# Side-chain substitutions in a minibinder against a HAD superfamily hydrolase

How can a small protein cover a surface where greasy side chains lie beside charged groups and exposed backbone? Burying hydrocarbon is favorable, but a polar group stripped of water needs a new partner. This site on a putative HAD superfamily hydrolase from Bacillota posed that problem for a 65-residue minibinder.

Target sequence: MTDDTLIVFIDCGDTIIDESTEVRDDRGIVQKADVIPGADKAIKAIKEAGYPIVMVADGEALSFFNMMHDHGLYDCFDAMIYSENVKARKPDPRMFKAAWGAVNASPEDAWRTVMIGNNLARDVKGANALGIHSIFLDWSPRYPKVAADASEQPNSTIHTPSELLPLLNQLQQQLLASSR

Starting binder: MKKERKPTKEEKKELYKFIDDILSLPDEKIKKILKNYYSNLFFLGVPEEDFEKEAEKYIKYKKSQ

Folding the sequences together gives this model.
Amino acid sequence: MTDDTLIVFIDCGDTIIDESTEVRDDRGIVQKADVIPGADKAIKAIKEAGYPIVMVADGEALSFFNMMHDHGLYDCFDAMIYSENVKARKPDPRMFKAAWGAVNASPEDAWRTVMIGNNLARDVKGANALGIHSIFLDWSPRYPKVAADASEQPNSTIHTPSELLPLLNQLQQQLLASSR
Amino acid sequence: MKKERKPTKEEKKELYKFIDDILSLPDEKIKKILKNYYSNLFFLGVPEEDFEKEAEKYIKYKKSQ
């Protein structure tokens, strides 16, 4: 990972996985779920392009292992940060700080960090508060799609996972052109 | 480097509860899940190796029962 390469933080529920398809056992652990159309290809393409990817998700470590492993995506992630382990939930900055730490980065790398998520009050607000470029995936039927205030305004909006890699490549080129 | 410290009693208890949830999985899966678990806790100032040592001790104990 170079100083110039974007660091990709990404949510899981309703960003990669269709939450309506989750099947949980008696402990509340997800045993099975479907990907959002195109999400598996998008994650693989982002990894193949050389971007480090860190999952930043509220939930149980075993649930996310099951879902990512079953879809052949687990090894695409450089790390997975779970609220179960951190003992905090997005938009708490600890979730994002743990994600940076997992790839040997720090909050000083916010200028080259993106966060993709579907929840304005968690993903977008948390990213905005830390200077992370927020990418709102406007797909989920389960969460608000209108920002409640300026803290929830995303820097970019997409509607399908297939839009991710082109947008990341565009942001990467803009970053390189700024002589930073 | 000066962010390092030993795991607390509570951190060990949480680790042991987590291990109990995954102990029925094949050893290779357990290793992968635990490696990611340790990385989640690194920013809290506990070196990965100290958690790894605690996890190995606990797994050995549980499998010997």

All structures were predicted, and outcomes came from comparing the modelled interfaces, not from measurement. Each trial was built on and compared with the parent, meaning the best design so far.

## Trial 1: asparagine 36 to serine

Asn36, in the binder's second helix, lay against target Met80 and hydrogen-bonded to its backbone. With serine, predicted affinity was lower, and the binder could not be placed reliably. Serine may have been too short to reach that backbone.

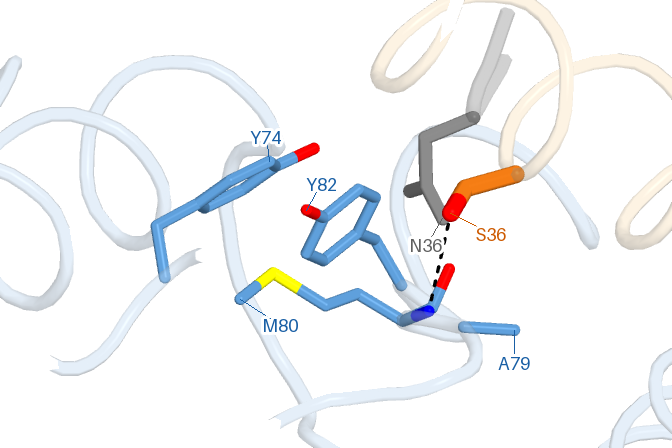
Asparagine 36 (gray) to serine (orange), with target Tyr74, Ala79, Met80 and Tyr82 in blue. Here and below, any dashes link polar atoms that lie close in one sampled model; the text counts only contacts that most of the models share.

## Trial 2: asparagine 36 to isoleucine

The same partner of target Met80 next became isoleucine. Predicted affinity was lower, with no dependable binding geometry. Isoleucine offers bulk, but its side chain cannot hydrogen-bond, which probably mattered here.

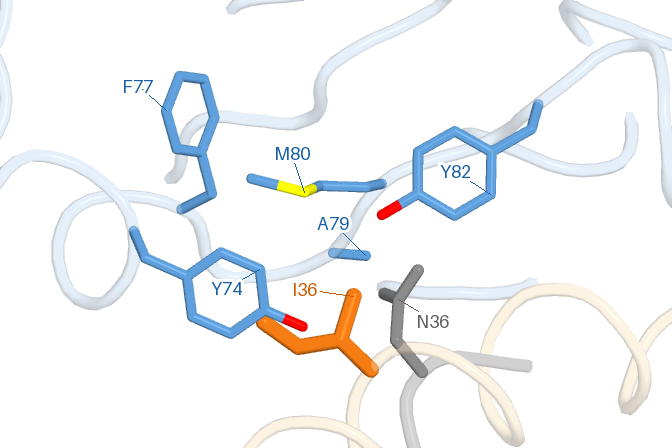
Asparagine 36 to isoleucine, near target Phe77, Ala79 and Met80.

## Trial 3: leucine 25 to phenylalanine, isoleucine 33 to tryptophan, tyrosine 37 to alanine

Binder loop residue Leu25 grazed target Leu62, while Ile33 and Tyr37 in the second helix met target Phe65 and Asn85, respectively. Together, the substitutions gave lower predicted affinity and an uncertain placement. Crowding by the new rings or loss of the tyrosine contact could have been responsible.

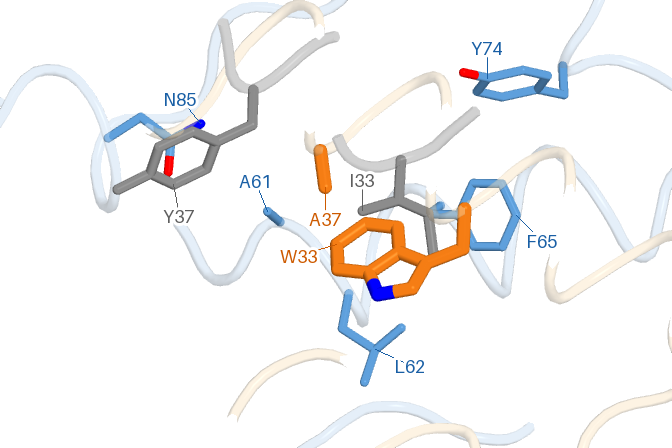
Isoleucine 33 to tryptophan and tyrosine 37 to alanine, with target Phe65, Tyr74 and Asn85.

## Trial 4: asparagine 36 to leucine

Leucine replaced the asparagine bonded to target Met80. Predicted affinity fell, and the complex was poorly defined. Because leucine roughly resembles asparagine in shape, the missing amide was the likely cause.

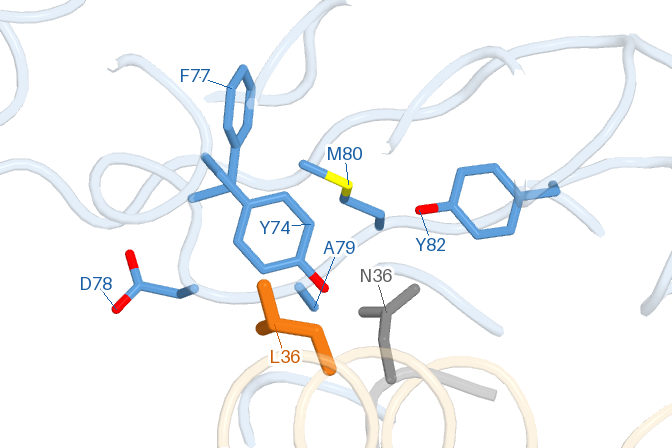
Asparagine 36 to leucine, beside target Asp78, Ala79 and Met80.

## Trial 5: isoleucine 33 to lysine

Binder Ile33 rested against the ring of target Phe65. Lysine lowered predicted affinity, so the starting design remained the parent. No convincing arrangement emerged, perhaps because a charged amine is costly to bury on a hydrophobic patch.

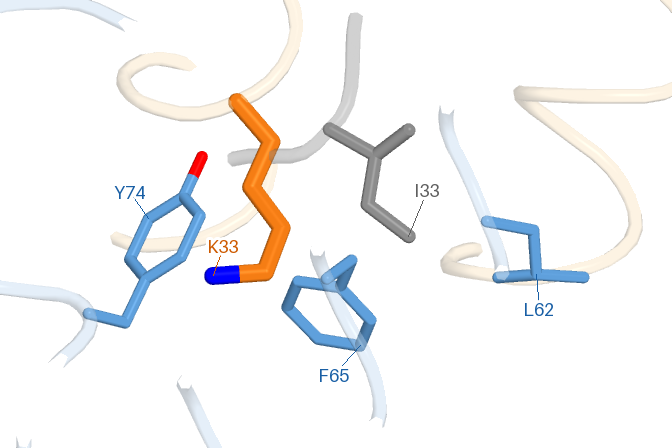
Isoleucine 33 to lysine, with target Leu62, Phe65 and Tyr74.

## Trial 6: lysine 17 to valine

Lys17, in the binder's first helix, had no consistent contact with the target. Predicted affinity was higher with valine, which was carried forward. Valine found no partner either, and binder Ile22 lost its contact with target Leu62, so the contacts did not explain the gain.

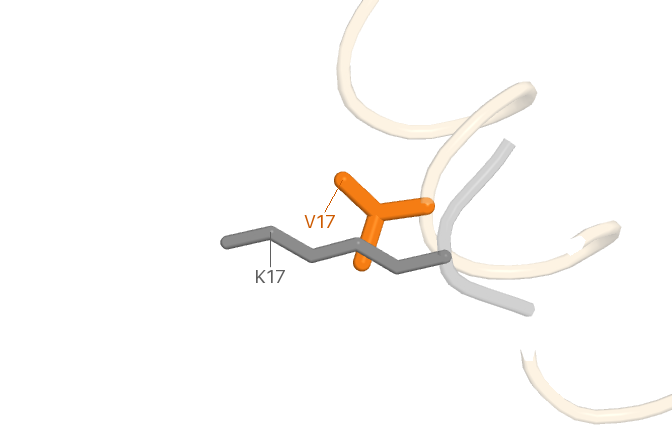
Lysine 17 to valine, with no target residue near enough to draw.

## Trial 7: phenylalanine 42 to lysine

Phe42, in the binder's second helix, also lacked a regular target partner. Lysine gave much higher predicted affinity and joined the parent. It lay against target Gly101 and hydrogen-bonded to target Asn104. Binder Asn40 gained a hydrogen bond to target Asn85, while binder Glu14 and Phe43 gained packing against target Lys87 and Val86. A flexible polar chain probably suited this edge better than an unpartnered ring.

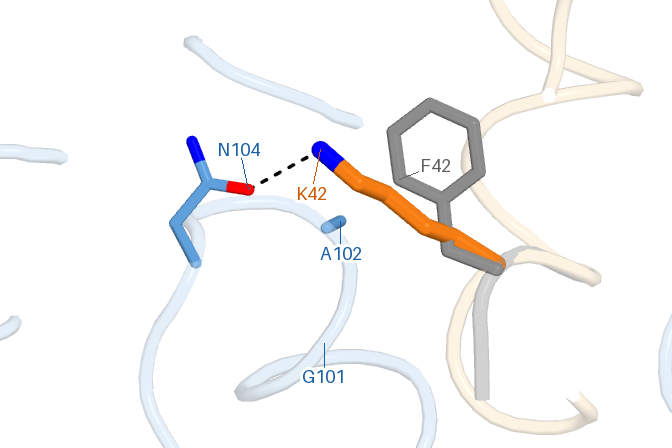
Phenylalanine 42 to lysine, with target Gly101, Ala102 and Asn104.

## Trial 8: aspartate 21 to glycine

Asp21, in the binder's first helix, sat near another negative charge, target Glu84. Predicted affinity was about the same with glycine, and the parent stayed. Gly21 skimmed target Arg27 and Leu62, and binder Phe18 reached target Glu84. Relief of repulsion may have been offset by glycine's poor helix-forming tendency.

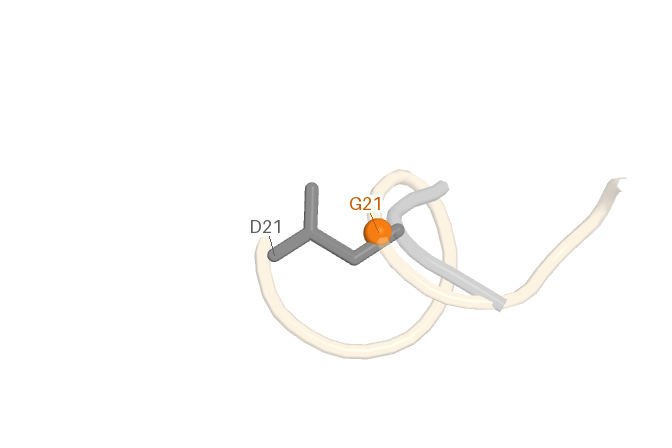
Aspartate 21 to glycine, with no target residue within drawing distance.

## Trial 9: phenylalanine 18 to asparagine

From the binder's first helix, Phe18 covered target Ala61. Predicted affinity was far lower with asparagine, and the binder's position became uncertain. A small polar amide presumably could not replace the ring's broad hydrophobic surface.

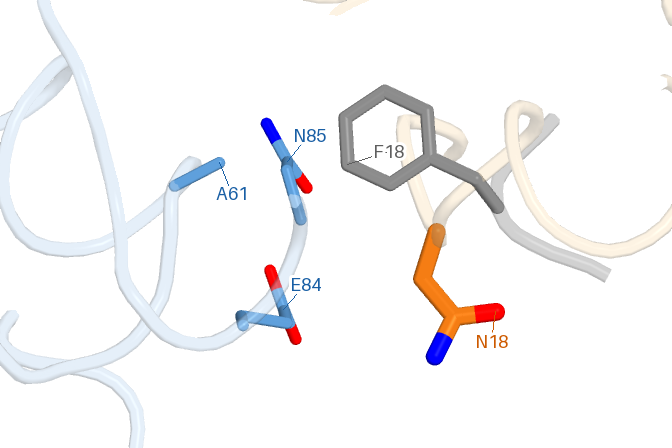
Phenylalanine 18 to asparagine, near target Ala61, Glu84 and Asn85.

## Trial 10: asparagine 40 to valine

Asn40, in the binder's second helix, hydrogen-bonded to the target backbone at Met80 and Tyr82. It also touched target Ile81 and Asn85, bonding to the latter. Valine sharply lowered predicted affinity. It kept only the Ile81 contact, and binder Lys42 and Phe43 lost some packing. The amide's hydrogen bonds appeared to anchor this stretch of helix.

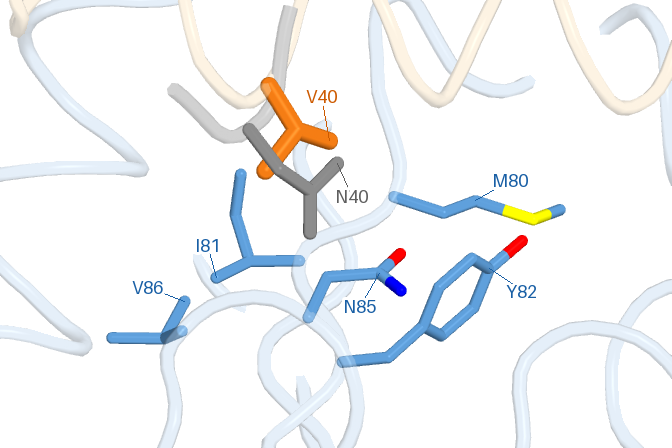
Asparagine 40 to valine, with target Met80, Ile81, Tyr82 and Asn85.

## Trial 11: serine 39 to leucine

Ser39, in the binder's second helix, only brushed target Ala79, Ala98 and Ala102. Leucine left predicted affinity essentially unchanged and was not adopted. It settled against target Ala79, but binder Asn40 lost its bond to target Asn85, and binder Phe43 lost target Val86 and Arg94. Gains and losses plausibly cancelled.

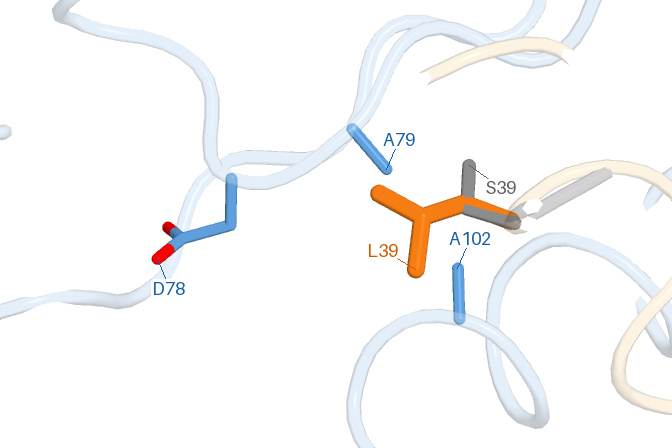
Serine 39 to leucine, beside target Asp78, Ala79 and Ala102.

## Trial 12: leucine 41 to tyrosine

Leu41, in the same helix, scarcely reached target Asn85. With tyrosine, predicted affinity hardly moved, and the parent was retained. Tyr41 packed against Asn85 and hydrogen-bonded to it, while other contacts came and went. The new bond may have done little more than replace one to water.

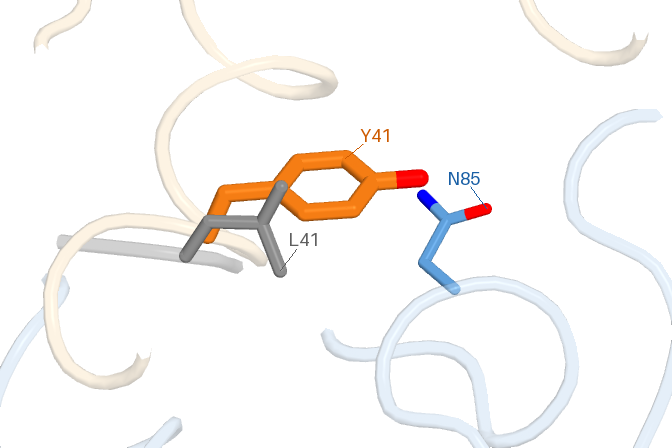
Leucine 41 to tyrosine, with target Asn85.

## Trial 13: aspartate 21 to asparagine, leucine 25 to arginine, serine 39 to valine

Binder Asp21 lay near target Glu84, while Leu25 and Ser39 lightly touched target Leu62 and the three alanines, respectively. The combination had much lower predicted affinity. Asn21 bonded to target Arg27 and met Leu62, Arg25 bonded to target His69 and met Phe65, and Val39 reached target Ala102. However, the binder shifted and lost contacts elsewhere, including a backbone hydrogen bond between its Lys32 and target Tyr74. The new contacts may have come at the expense of overall fit.

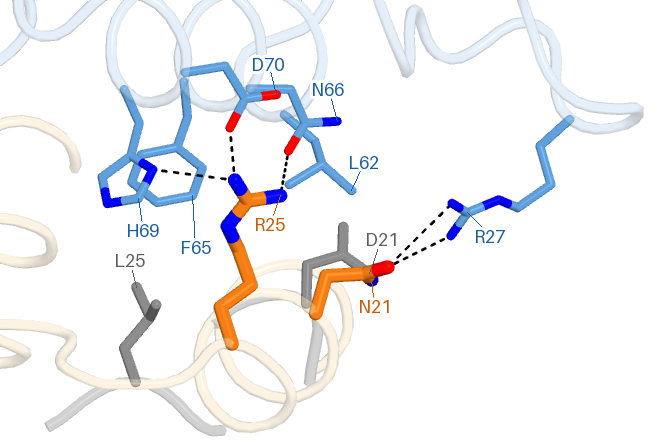
Leucine 25 to arginine and aspartate 21 to asparagine near target Arg27, Leu62, Phe65 and His69, with the old binder overlaid on the new pose.

## Trial 14: aspartate 21 to glycine, isoleucine 33 to valine, serine 39 to leucine

In the parent, Asp21 neighbored target Glu84, Ile33 pressed on target Phe65, and Ser39 skirted the target's alanines. Predicted affinity was higher, and all three substitutions were carried forward. Val33 contacted both target Phe65 and Tyr74, Leu39 met target Ala102, and Gly21 grazed target Leu62. The glycine and leucine had each been neutral, but valine was never tested alone, so the gain could have reflected either its fit or the combination.

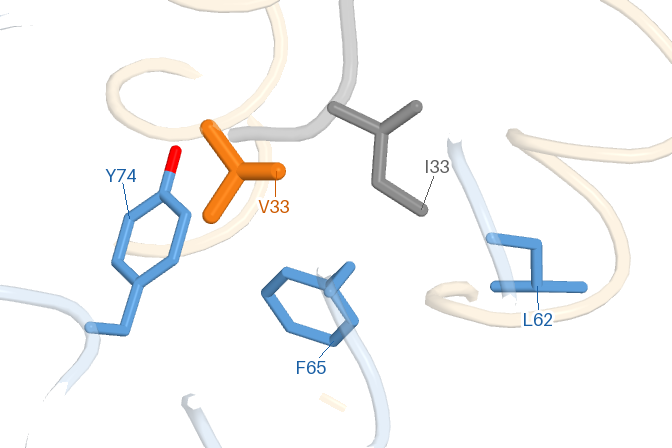
Isoleucine 33 to valine, with target Leu62, Phe65 and Tyr74.

## Trial 15: glutamate 14 to arginine, phenylalanine 18 to leucine, asparagine 40 to lysine

Glu14, in the binder's first helix, touched target Glu84 and formed a salt bridge with target Lys87. Binder Phe18 covered target Ala61, Leu62 and Phe65, and binder Asn40 bonded to the target strand. Predicted affinity dropped steeply, leaving no trustworthy model of the complex. Charge reversal, reduced hydrophobic surface and loss of the amide could each have contributed.

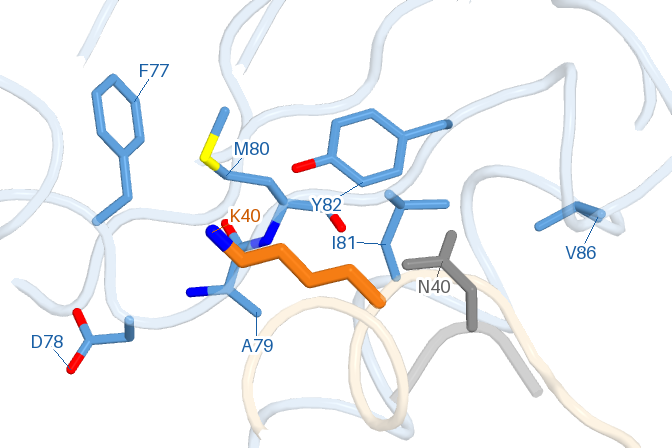
Asparagine 40 to lysine near target Met80, Ile81 and Tyr82, with the variant overlaid on the parent's pose.

## Trial 16: valine 33 to serine

Binder Val33 nestled against target Phe65 and Tyr74. Serine made predicted affinity much lower. It hardly reached either ring, suggesting that it was too small and polar to fill the space.

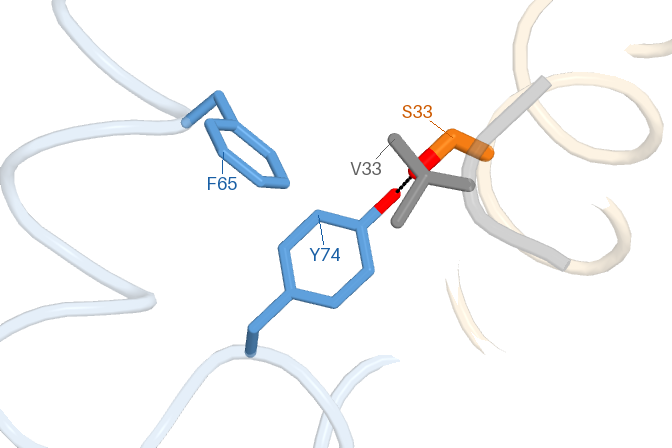
Valine 33 to serine, beside target Phe65 and Tyr74.

## Trial 17: valine 33 to glutamate

Glutamate next took valine's place against the same two rings. Predicted affinity was lower than the parent's. Glu33 kept both contacts and hydrogen-bonded to target Tyr74, although binder Glu10 lost its salt bridge to target Lys87 amid other rearrangements. Glutamate's methylene groups probably supplied packing that serine could not, without repaying the cost of burying a charge.

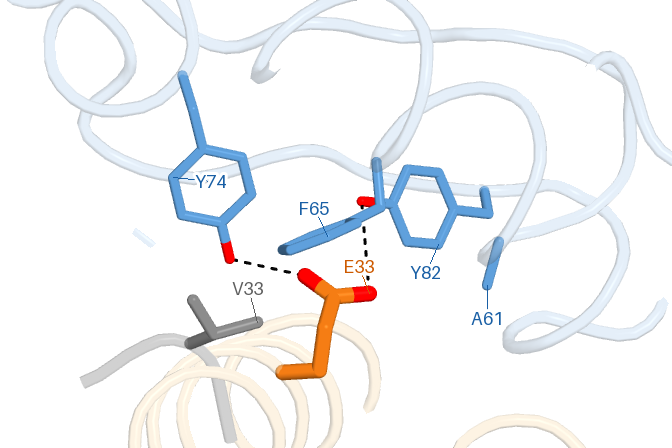
Valine 33 to glutamate, with target Ala61, Phe65, Tyr74 and Tyr82.

## Trial 18: leucine 25 to phenylalanine, lysine 42 to glutamine, phenylalanine 43 to serine

Binder Leu25 now rested on target Phe65, Lys42 only brushed target Asn104, and Phe43 lay among target Val86, Arg94, Lys97 and Ala98. Much lower predicted affinity followed. Phe25 met target Phe65 and His69, but Gln42 had no lasting partner and Ser43 just skimmed target Val86 and Ala98. Losing the Phe43 ring was a plausible cause, though it was not isolated.

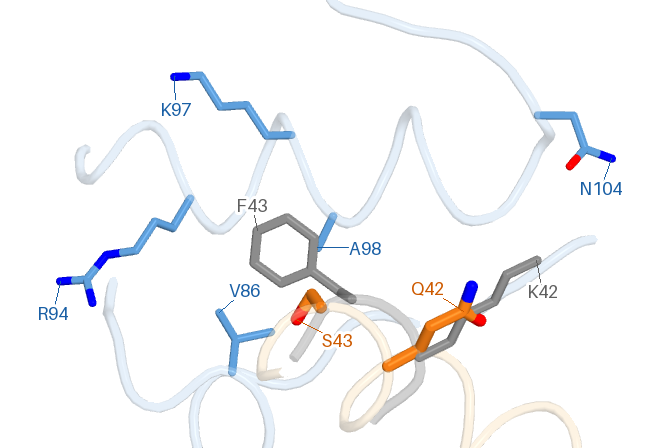
Phenylalanine 43 to serine and lysine 42 to glutamine, with target Val86, Arg94, Lys97, Ala98 and Asn104.

## What this target wants from a binder

The best design came from trial 14 and had much higher predicted affinity than the start. It carried lysine 17 to valine, aspartate 21 to glycine, isoleucine 33 to valine, serine 39 to leucine and phenylalanine 42 to lysine.

Final binder: MKKERKPTKEEKKELYVFIDGILSLPDEKIKKVLKNYYLNLKFLGVPEEDFEKEAEKYIKYKKSQ

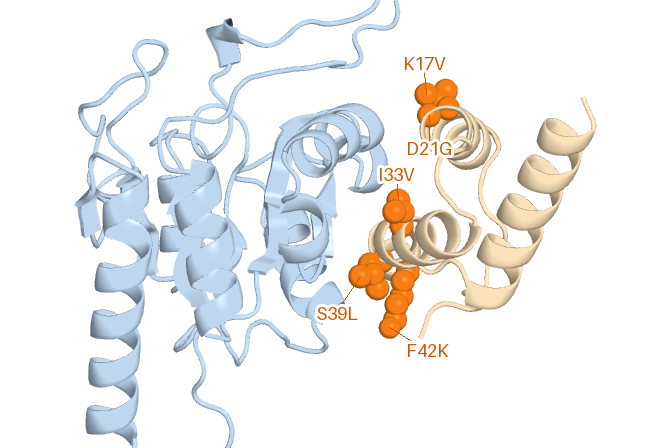
The final complex, with the target pale blue, the binder pale orange and side chains that differ from the start as orange spheres.

The predictions favored a polar center with hydrophobic flanks. At the center, binder Asn36 and Asn40 offered amides to the target backbone at Met80 and Tyr82. On one flank, an aromatic ring at binder position 18 and a compact hydrophobic residue at 33 covered the patch around target Phe65. On the other, binder Phe43 lay against target Val86 and Ala98, though its importance was less directly tested. At the rim, lysine was preferred to phenylalanine at binder position 42, and modelled salt bridges joined binder Glu10 and Glu14 to target Lys87, and binder Lys29 and Lys32 to target Asp75.

The predictions disfavored replacing either central asparagine, putting a small polar residue at binder position 18, or placing a polar or charged one at 33. Extra hydrogen bonds alone did not ensure higher predicted affinity.